# Reading a minibinder interface on a bacterial metallopeptidase

A lone tryptophan sat in a loop of the binding site, which also took in a β-strand and a helix lined with acidic side chains. The target was a metallopeptidase family protein from the Terrabacteria group, and its partner was a 67-residue minibinder.

Target sequence: MIDVSDDDFEELVDRGLRLIPRQLLDALDNVAIVVEDHNDEDPSILGLYHGVALTERSVEWPTFLPDKISIYKDALCRYCSTHDQLVEEVAVTVVHEIGHHFGIDDARLHELGWG

Starting binder: QHEEEEIEMAFVMEGKNFRLVKIRFRRGKRPWERFWIIIPKGASALASFRALLEYPDEEERLAEHHQ

Predicted complex (target, then binder):
Amino acid sequence: MIDVSDDDFEELVDRGLRLIPRQLLDALDNVAIVVEDHNDEDPSILGLYHGVALTERSVEWPTFLPDKISIYKDALCRYCSTHDQLVEEVAVTVVHEIGHHFGIDDARLHELGWG
Amino acid sequence: QHEEEEIEMAFVMEGKNFRLVKIRFRRGKRPWERFWIIIPKGASALASFRALLEYPDEEERLAEHHQ
């Protein structure tokens, strides 16, 4: 467990995102990564991919509306023991959520070194 | 009267087909919120961010895509 300010956490997230292979990020088409304190339904999860819901928002919703990946500061800080570990875990968490979006299971991601 | 909005944007990195832009956002006296937006080159990071603010999350999507 580590204790970090919001500004320090932001810098660690910056570092983590720079570890992600650019080819993987090239496959995305407008995605926002958002820092949240925790997930209310399951405070232990490190991240979650939210797709665009087409039904209740509008038939005219703009195509530039991003999908959203939440990363959960409290869970990440509880899971990690060092800043360097947190940097790596941010990258792993985001890659996992992207992978699930594309239908890549956890075992395959683990074989590729993502967790 | 609406609350004062503060937006700070910074370039983080880019690849062949994307740009990654960091955004800090605050309304009034609330804590800063932080976003990283991965967008295609040629797209507007500000427009994408504004759309995210205007169209709140859908709980139904969380249930279908939870890992």
């Amino acid at each position: 467990m580590i204790d970090v300010s919001d500004d320090d956490f932001e810098e660690l997230v910056d570092r983590g995102l720079r570890l992600i292979p650019r080819q993987l990020l090239d496959a995305l088409d407008n995605v926002a990564i958002v820092v949240e304190d925790h997930n209310d339904e399951d405070p232990s999860i490190l991240g979650l991919y939210h797709g665009v819901a087409l039904t209740e928002r509008s038939v005219e919703w703009p195509t530039f509306l991003p999908d959203k990946i939440s990363i959960y500061k409290d869970a990440l800080c509880r899971y990690c023991s060092t800043h360097d570990q947190l940097v790596e875990e941010v990258a792993v968490t985001v890659v996992h959520e992207i992978g699930h979006h594309f239908g890549i299971d956890d075992a395959r991601l683990h074989e590729l070194g993502w967790g | 009267q609406h609350e004062e909005e503060e937006i700070e944007m910074a370039f983080v990195m880019e690849g062949k087909n994307f740009r990654l832009v960091k955004i800090r956002f605050r309304r009034g006296k609330r804590p800063w919120e932080r976003f990283w937006i991965i967008i295609p080159k040629g797209a507007s990071a500000l427009a994408s961010f504004r759309a995210l603010l205007e169209y709140p999350d859908e709980e139904e999507r969380l249930a279908e895509h939870h890992q």

Every structure here, and every gain, loss or tie, was computed rather than measured. Each variant was made from the best design so far, called the parent, and substitutions always refer to the binder.

## The acidic helix and the surrounding loops

K22G removed a lysine on the binder's second strand that formed salt bridges with target E10 and D14. Should it be adopted, the prediction ran, the target would be held far more weakly. The variant could not be placed on the target with confidence. Glycine probably cost both the charge pairing and some strand rigidity, and K22 stayed.

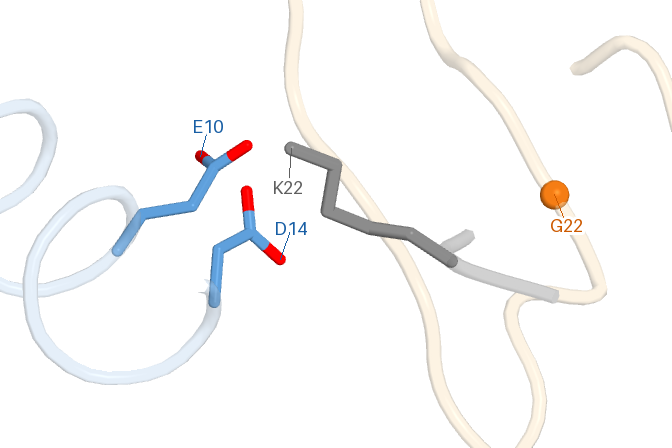
K22G laid onto the parent's pose, with the old side chain gray, the new residue orange and target E10 and D14 blue. Here and below, any dashes link polar atoms that lie close in one sampled model; a bond that most other predictions lack is treated as absent in the text.

D57L replaced an aspartate in the binder's helix that paired with target K68. With it, predicted affinity stayed about where it was. The binder shifted, and leucine lay against target H50, W61, L65 and D67. New packing may have offset the lost salt bridge, and the parent was kept.

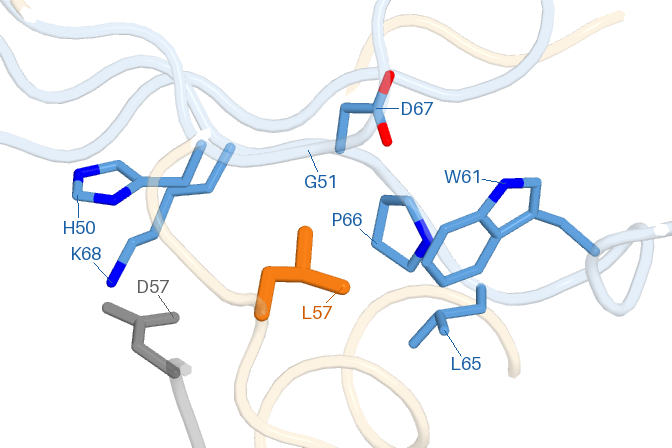
D57L among target H50, W61, L65, D67 and K68.

I38W enlarged a third-strand residue that touched target L28 and made backbone hydrogen bonds with N30 and V31. When it was applied, modelled binding weakened sharply. Tryptophan reached target L17, L25, L28, V31 and I33, but the bond to N30 disappeared, as did binder E14's backbone bond to target R22. The ring perhaps fitted only by displacing its neighbours, and it was dropped.

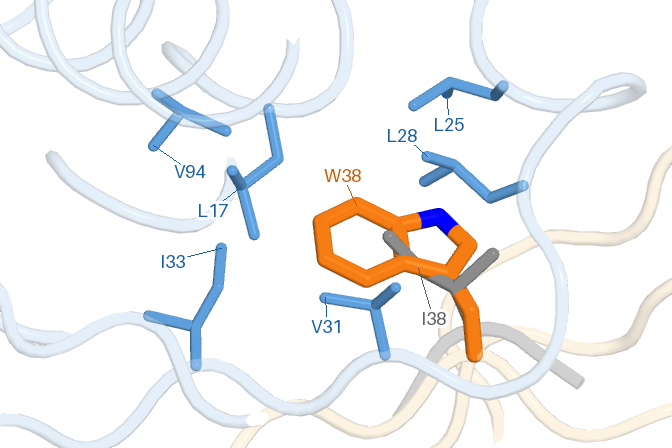
I38W with target L17, L25, L28, V31 and I33.

Q67N shortened the binder's C-terminal side chain, which had no lasting contact with the target. Its predicted consequence was that binding held. Asparagine found no partner either, which likely explained the tie, and Q67 remained.

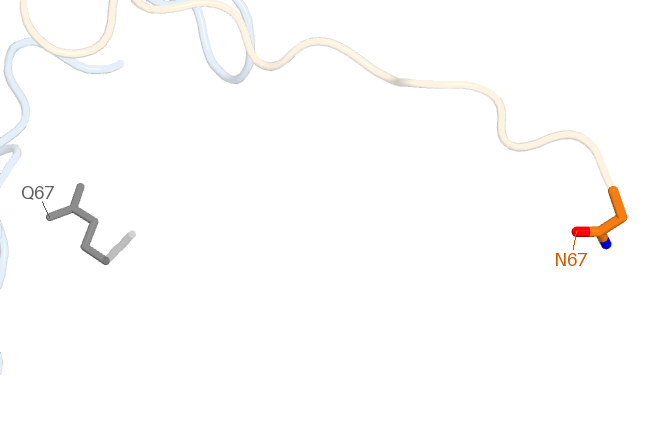
Q67N with the parent laid onto the variant's pose and no target residue near enough to draw.

D57L/R61S again replaced the partner of target K68, along with a helix arginine that made no steady contact. With this pair adopted, the target was expected to be held about as tightly. Leucine met target H50, W61 and D67, while serine stayed unengaged. This looked like the same even trade of charge for packing, and neither substitution was kept.

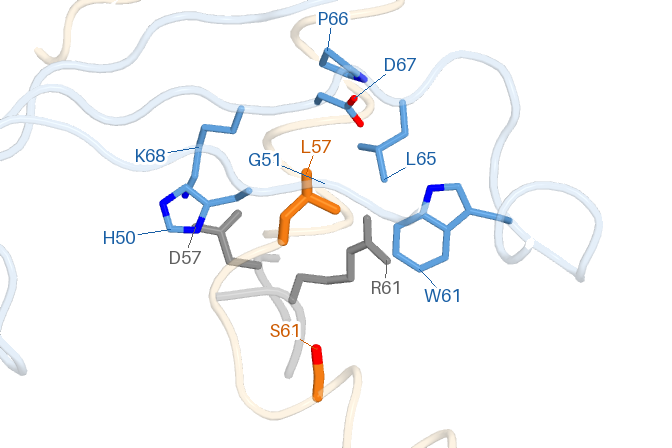
D57L/R61S near target H50, W61, D67 and K68.

## The paired strands and the binder's helix

I39V trimmed a third-strand isoleucine that only grazed target N30. With I39V, predicted affinity rose, and the variant became the parent. Valine brushed target D29 and N30, while binder I37 settled against target A32. The smaller side chain, still β-branched and suited to a strand, may have let its neighbours sit closer.

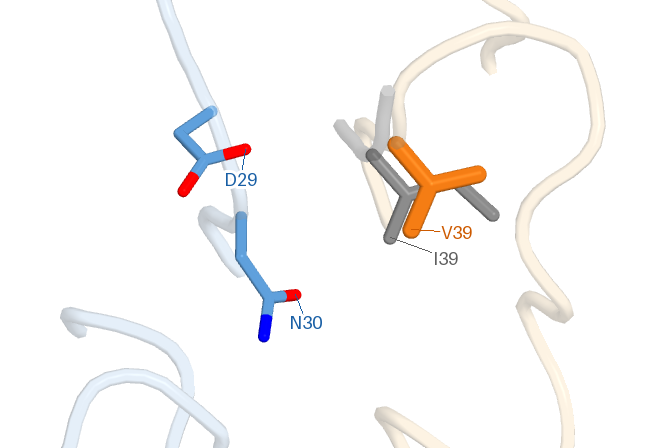
I39V beside target D29 and N30.

E58M changed a helix glutamate in marginal contact with target H50. When it was applied, computed binding persisted essentially unchanged. Methionine rested on target L65, apparently too small an addition to matter, so E58 stayed.

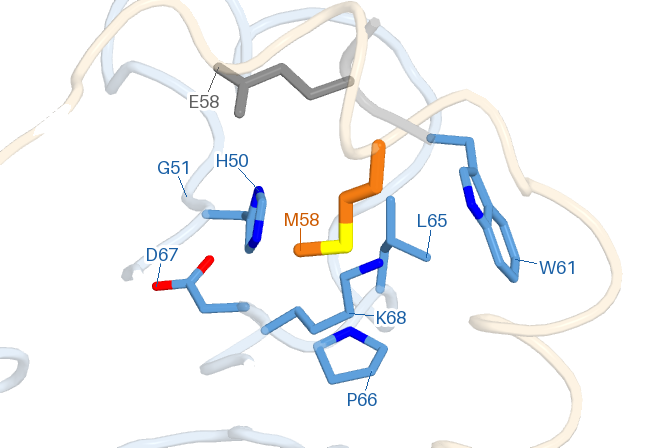
E58M near target H50, W61 and L65.

W36I replaced a third-strand tryptophan that lay across target E10, V13, L17, I33 and V35 and hydrogen-bonded to D14. The consequence was much worse predicted binding. Isoleucine kept target V13, L17 and the backbone bond to I33, but lost the rest as the binder shifted. It probably could not span helix and strand as the indole had, and it had no side-chain donor for D14. The parent stood.

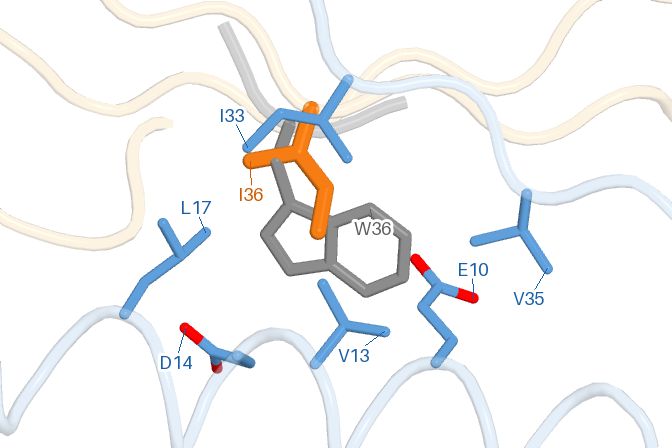
W36I with target E10, V13, D14, L17, I33 and V35.

I37Y/Y55M altered a strand residue touching target A32 and a helix residue touching target L65. Were both adopted, the modelled hold on the target would be far weaker. The new tyrosine hydrogen-bonded to target N30 and touched V31, A32 and P66, while binder S48 lost its own bond to N30. Methionine only skimmed target P66. Crowding at 37, lost packing at 55 or both could have been responsible, and the pair was discarded.

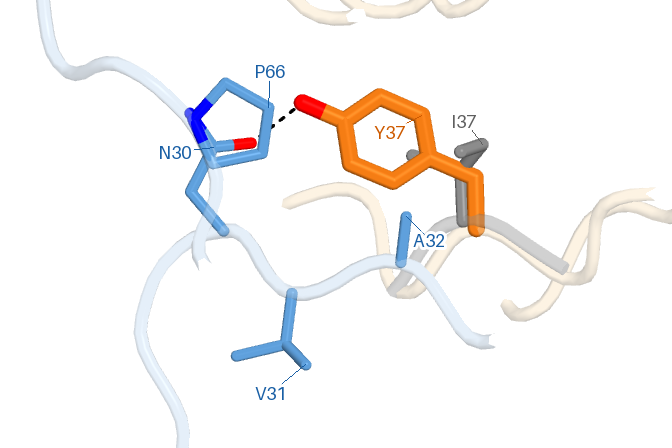
I37Y with target N30, V31, A32 and P66.

E14R/F35I changed a first-strand glutamate lightly touching target R22 and a third-strand phenylalanine resting on target V34. With these, predicted affinity barely moved. Arginine bonded to R22 through its backbone, and isoleucine still covered V34. Neither contact seemed to require the original side chain, but the parent was retained.

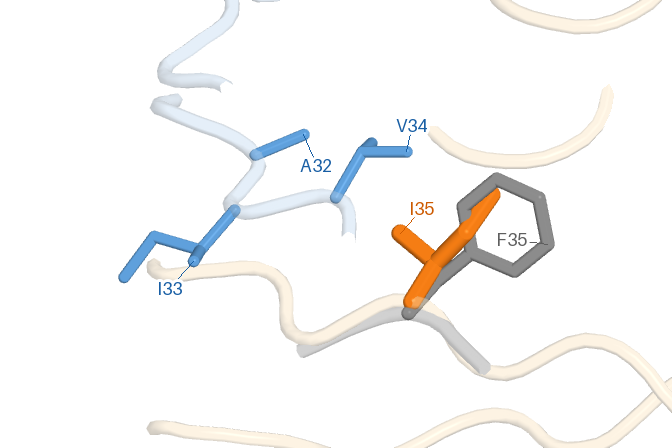
F35I against target A32, I33 and V34.

## Charged flanks and the central strand

P56E replaced a helix proline that had no stable target contact. When it was applied, modelled binding strengthened, giving a new parent. The glutamate formed a salt bridge with target K68. Binder Y55 also gained contact with target V52 and a hydrogen bond to the target's own E56, and binder A47 met target F64. Both the charge pair and relief of proline's constraint on the helix plausibly helped.

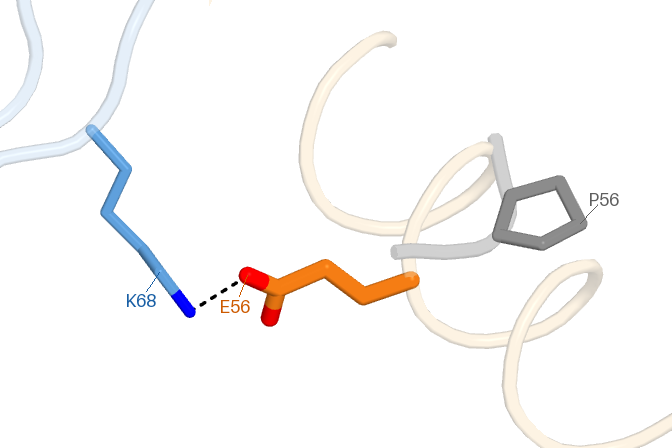
P56E beside target K68.

W36V/I37D exchanged the tryptophan spanning the target's helix and strand, together with the isoleucine on target A32. The computed result was a steep loss of binding, with no reliable bound arrangement. Shrinking position 36 echoed W36I, and a charge facing alanine may have added a penalty, though the effects could not be separated. Neither was carried forward.

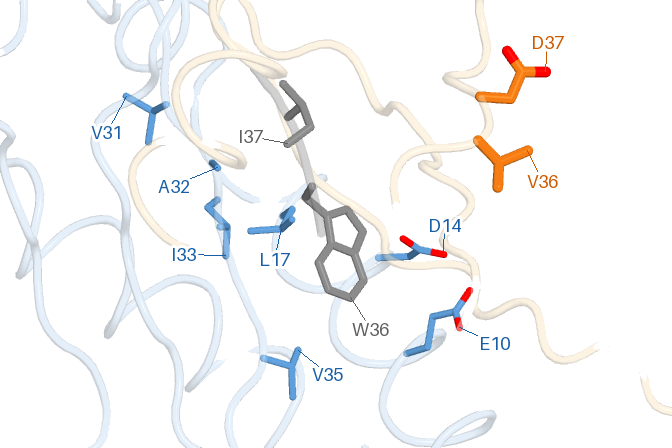
W36V/I37D laid onto the parent's pose, with target D14, L17, A32 and I33.

K22R swapped the lysine bridging target E10 and D14 for another cation. Should it be adopted, the target was predicted to be held about equally tightly. Arginine kept both salt bridges, which, alongside K22G, suggested that a long, positive side chain was what counted. The parent kept its lysine.

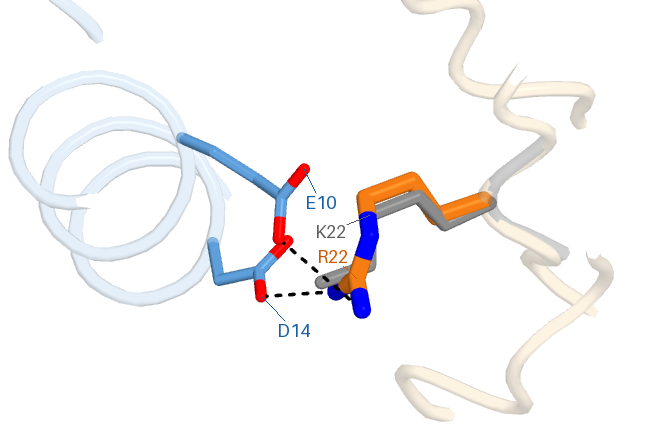
K22R with target E10 and D14.

E33R/R34P changed the start of the third strand. Binder E33 had no regular partner, whereas R34 touched target D6, formed salt bridges with D7 and E10, and shared a backbone bond with V35. The predicted consequence was better binding, and this became the parent. The new arginine stayed free, proline touched only target E10, and binder W36 gained packing against target D14. These contacts did not explain the gain; a stiffer backbone or a less negative position 33 might have contributed.

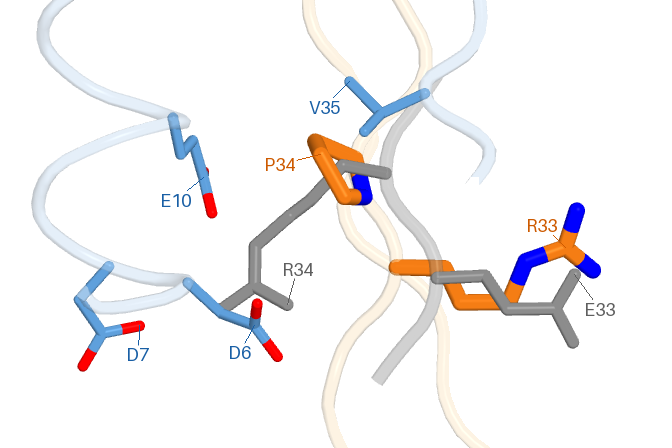
E33R/R34P near target D6, D7, E10 and V35.

## Nonpolar contacts on strand and helix

E14K/I38S changed the glutamate whose backbone bonded to target R22 and the isoleucine against target L28. When the pair was applied, computed binding weakened, and it was set aside. Lysine made only glancing contact with target R22 and L25. Serine kept the backbone bond to target V31, touched D29 and hydrogen-bonded to the backbone of L28 and N30. Those polar bonds may have been a poor exchange for nonpolar packing, although E14K could have shared the blame.

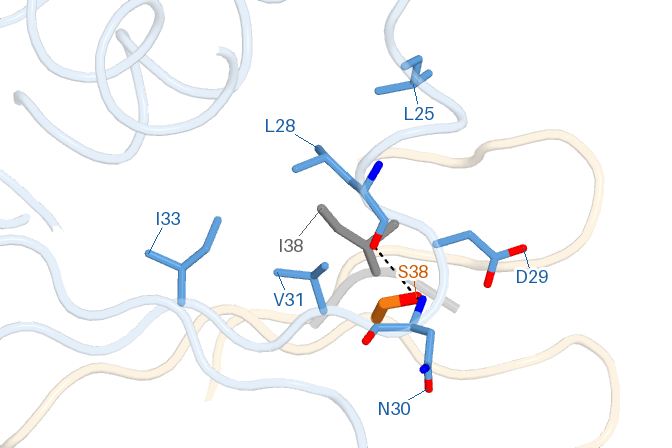
I38S with target L28, D29, N30 and V31.

F35G/Y55V removed two aromatic rings: one on target V34, and one that touched target V52, W61 and L65 and hydrogen-bonded to target E56. Predicted binding worsened greatly. Glycine scarcely reached target I33, valine kept only W61 and L65, and binder K22 lost its salt bridge to target D14. A looser strand, a shorter reach from the helix or both were plausible causes, and both rings stayed.

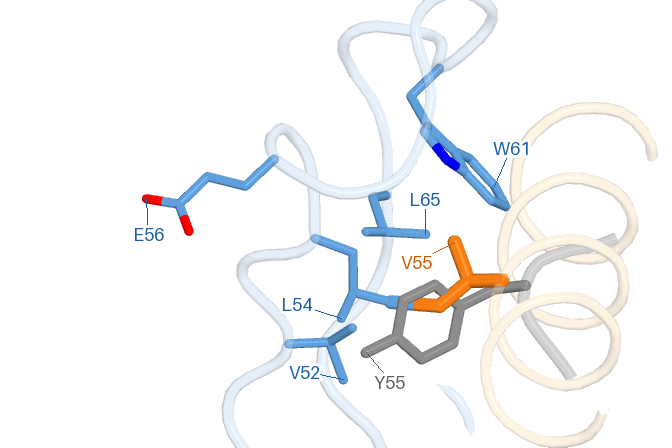
Y55V with target V52, E56, W61 and L65.

A51W enlarged a helix alanine facing target F64 and L65. Were it adopted, the expected hold on the target would be about the same. Tryptophan touched the same residues, while binder A47 and S48 lost contacts with that loop. The bulk seemed to be accommodated at its neighbours' expense, and alanine was retained.

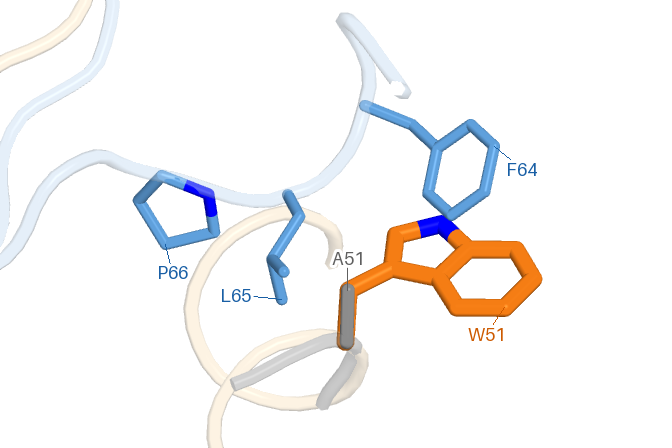
A51W against target F64, L65 and P66.

## The interface as a whole

The best design carried E33R/R34P/I39V/P56E and was predicted to bind far better than the start.

Final binder: QHEEEEIEMAFVMEGKNFRLVKIRFRRGKRPWRPFWIIVPKGASALASFRALLEYEDEEERLAEHHQ

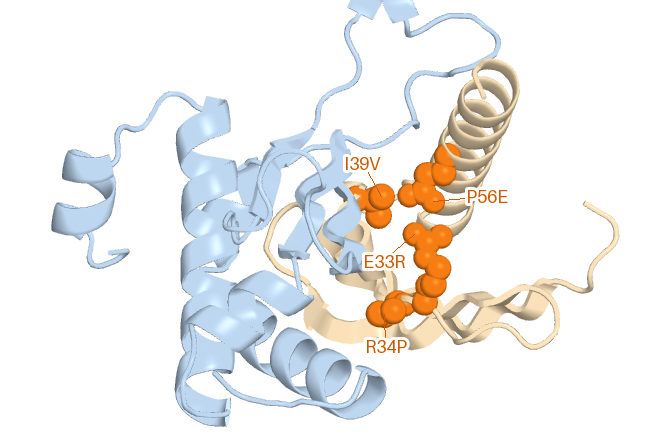
The final complex, with the target pale blue, the binder pale orange and side chains that differ from the start as orange spheres.

The predictions favored a binder strand paired with the target's backbone at V31 and I33. Along that strand, they favored tryptophan at 36, medium-sized nonpolar side chains at 37 and 38, and valine at 39. Position 35 appeared to accept phenylalanine or isoleucine, and arginine at 33 with proline at 34 was favored as a pair.

On the flanks, they favored lysine or arginine at binder 22 for target E10 and D14, glutamate at binder 56 for target K68, and probably tyrosine at binder 55 against target W61 and L65. They argued against stripping the side chain from 22, shrinking 36 or putting a large ring at 38. Less certainly, since these came in pairs, they disfavored glycine at 35, tyrosine or aspartate at 37, serine at 38 and smaller residues at 55. Extra nonpolar bulk at 51, 57 or 58 brought no predicted benefit.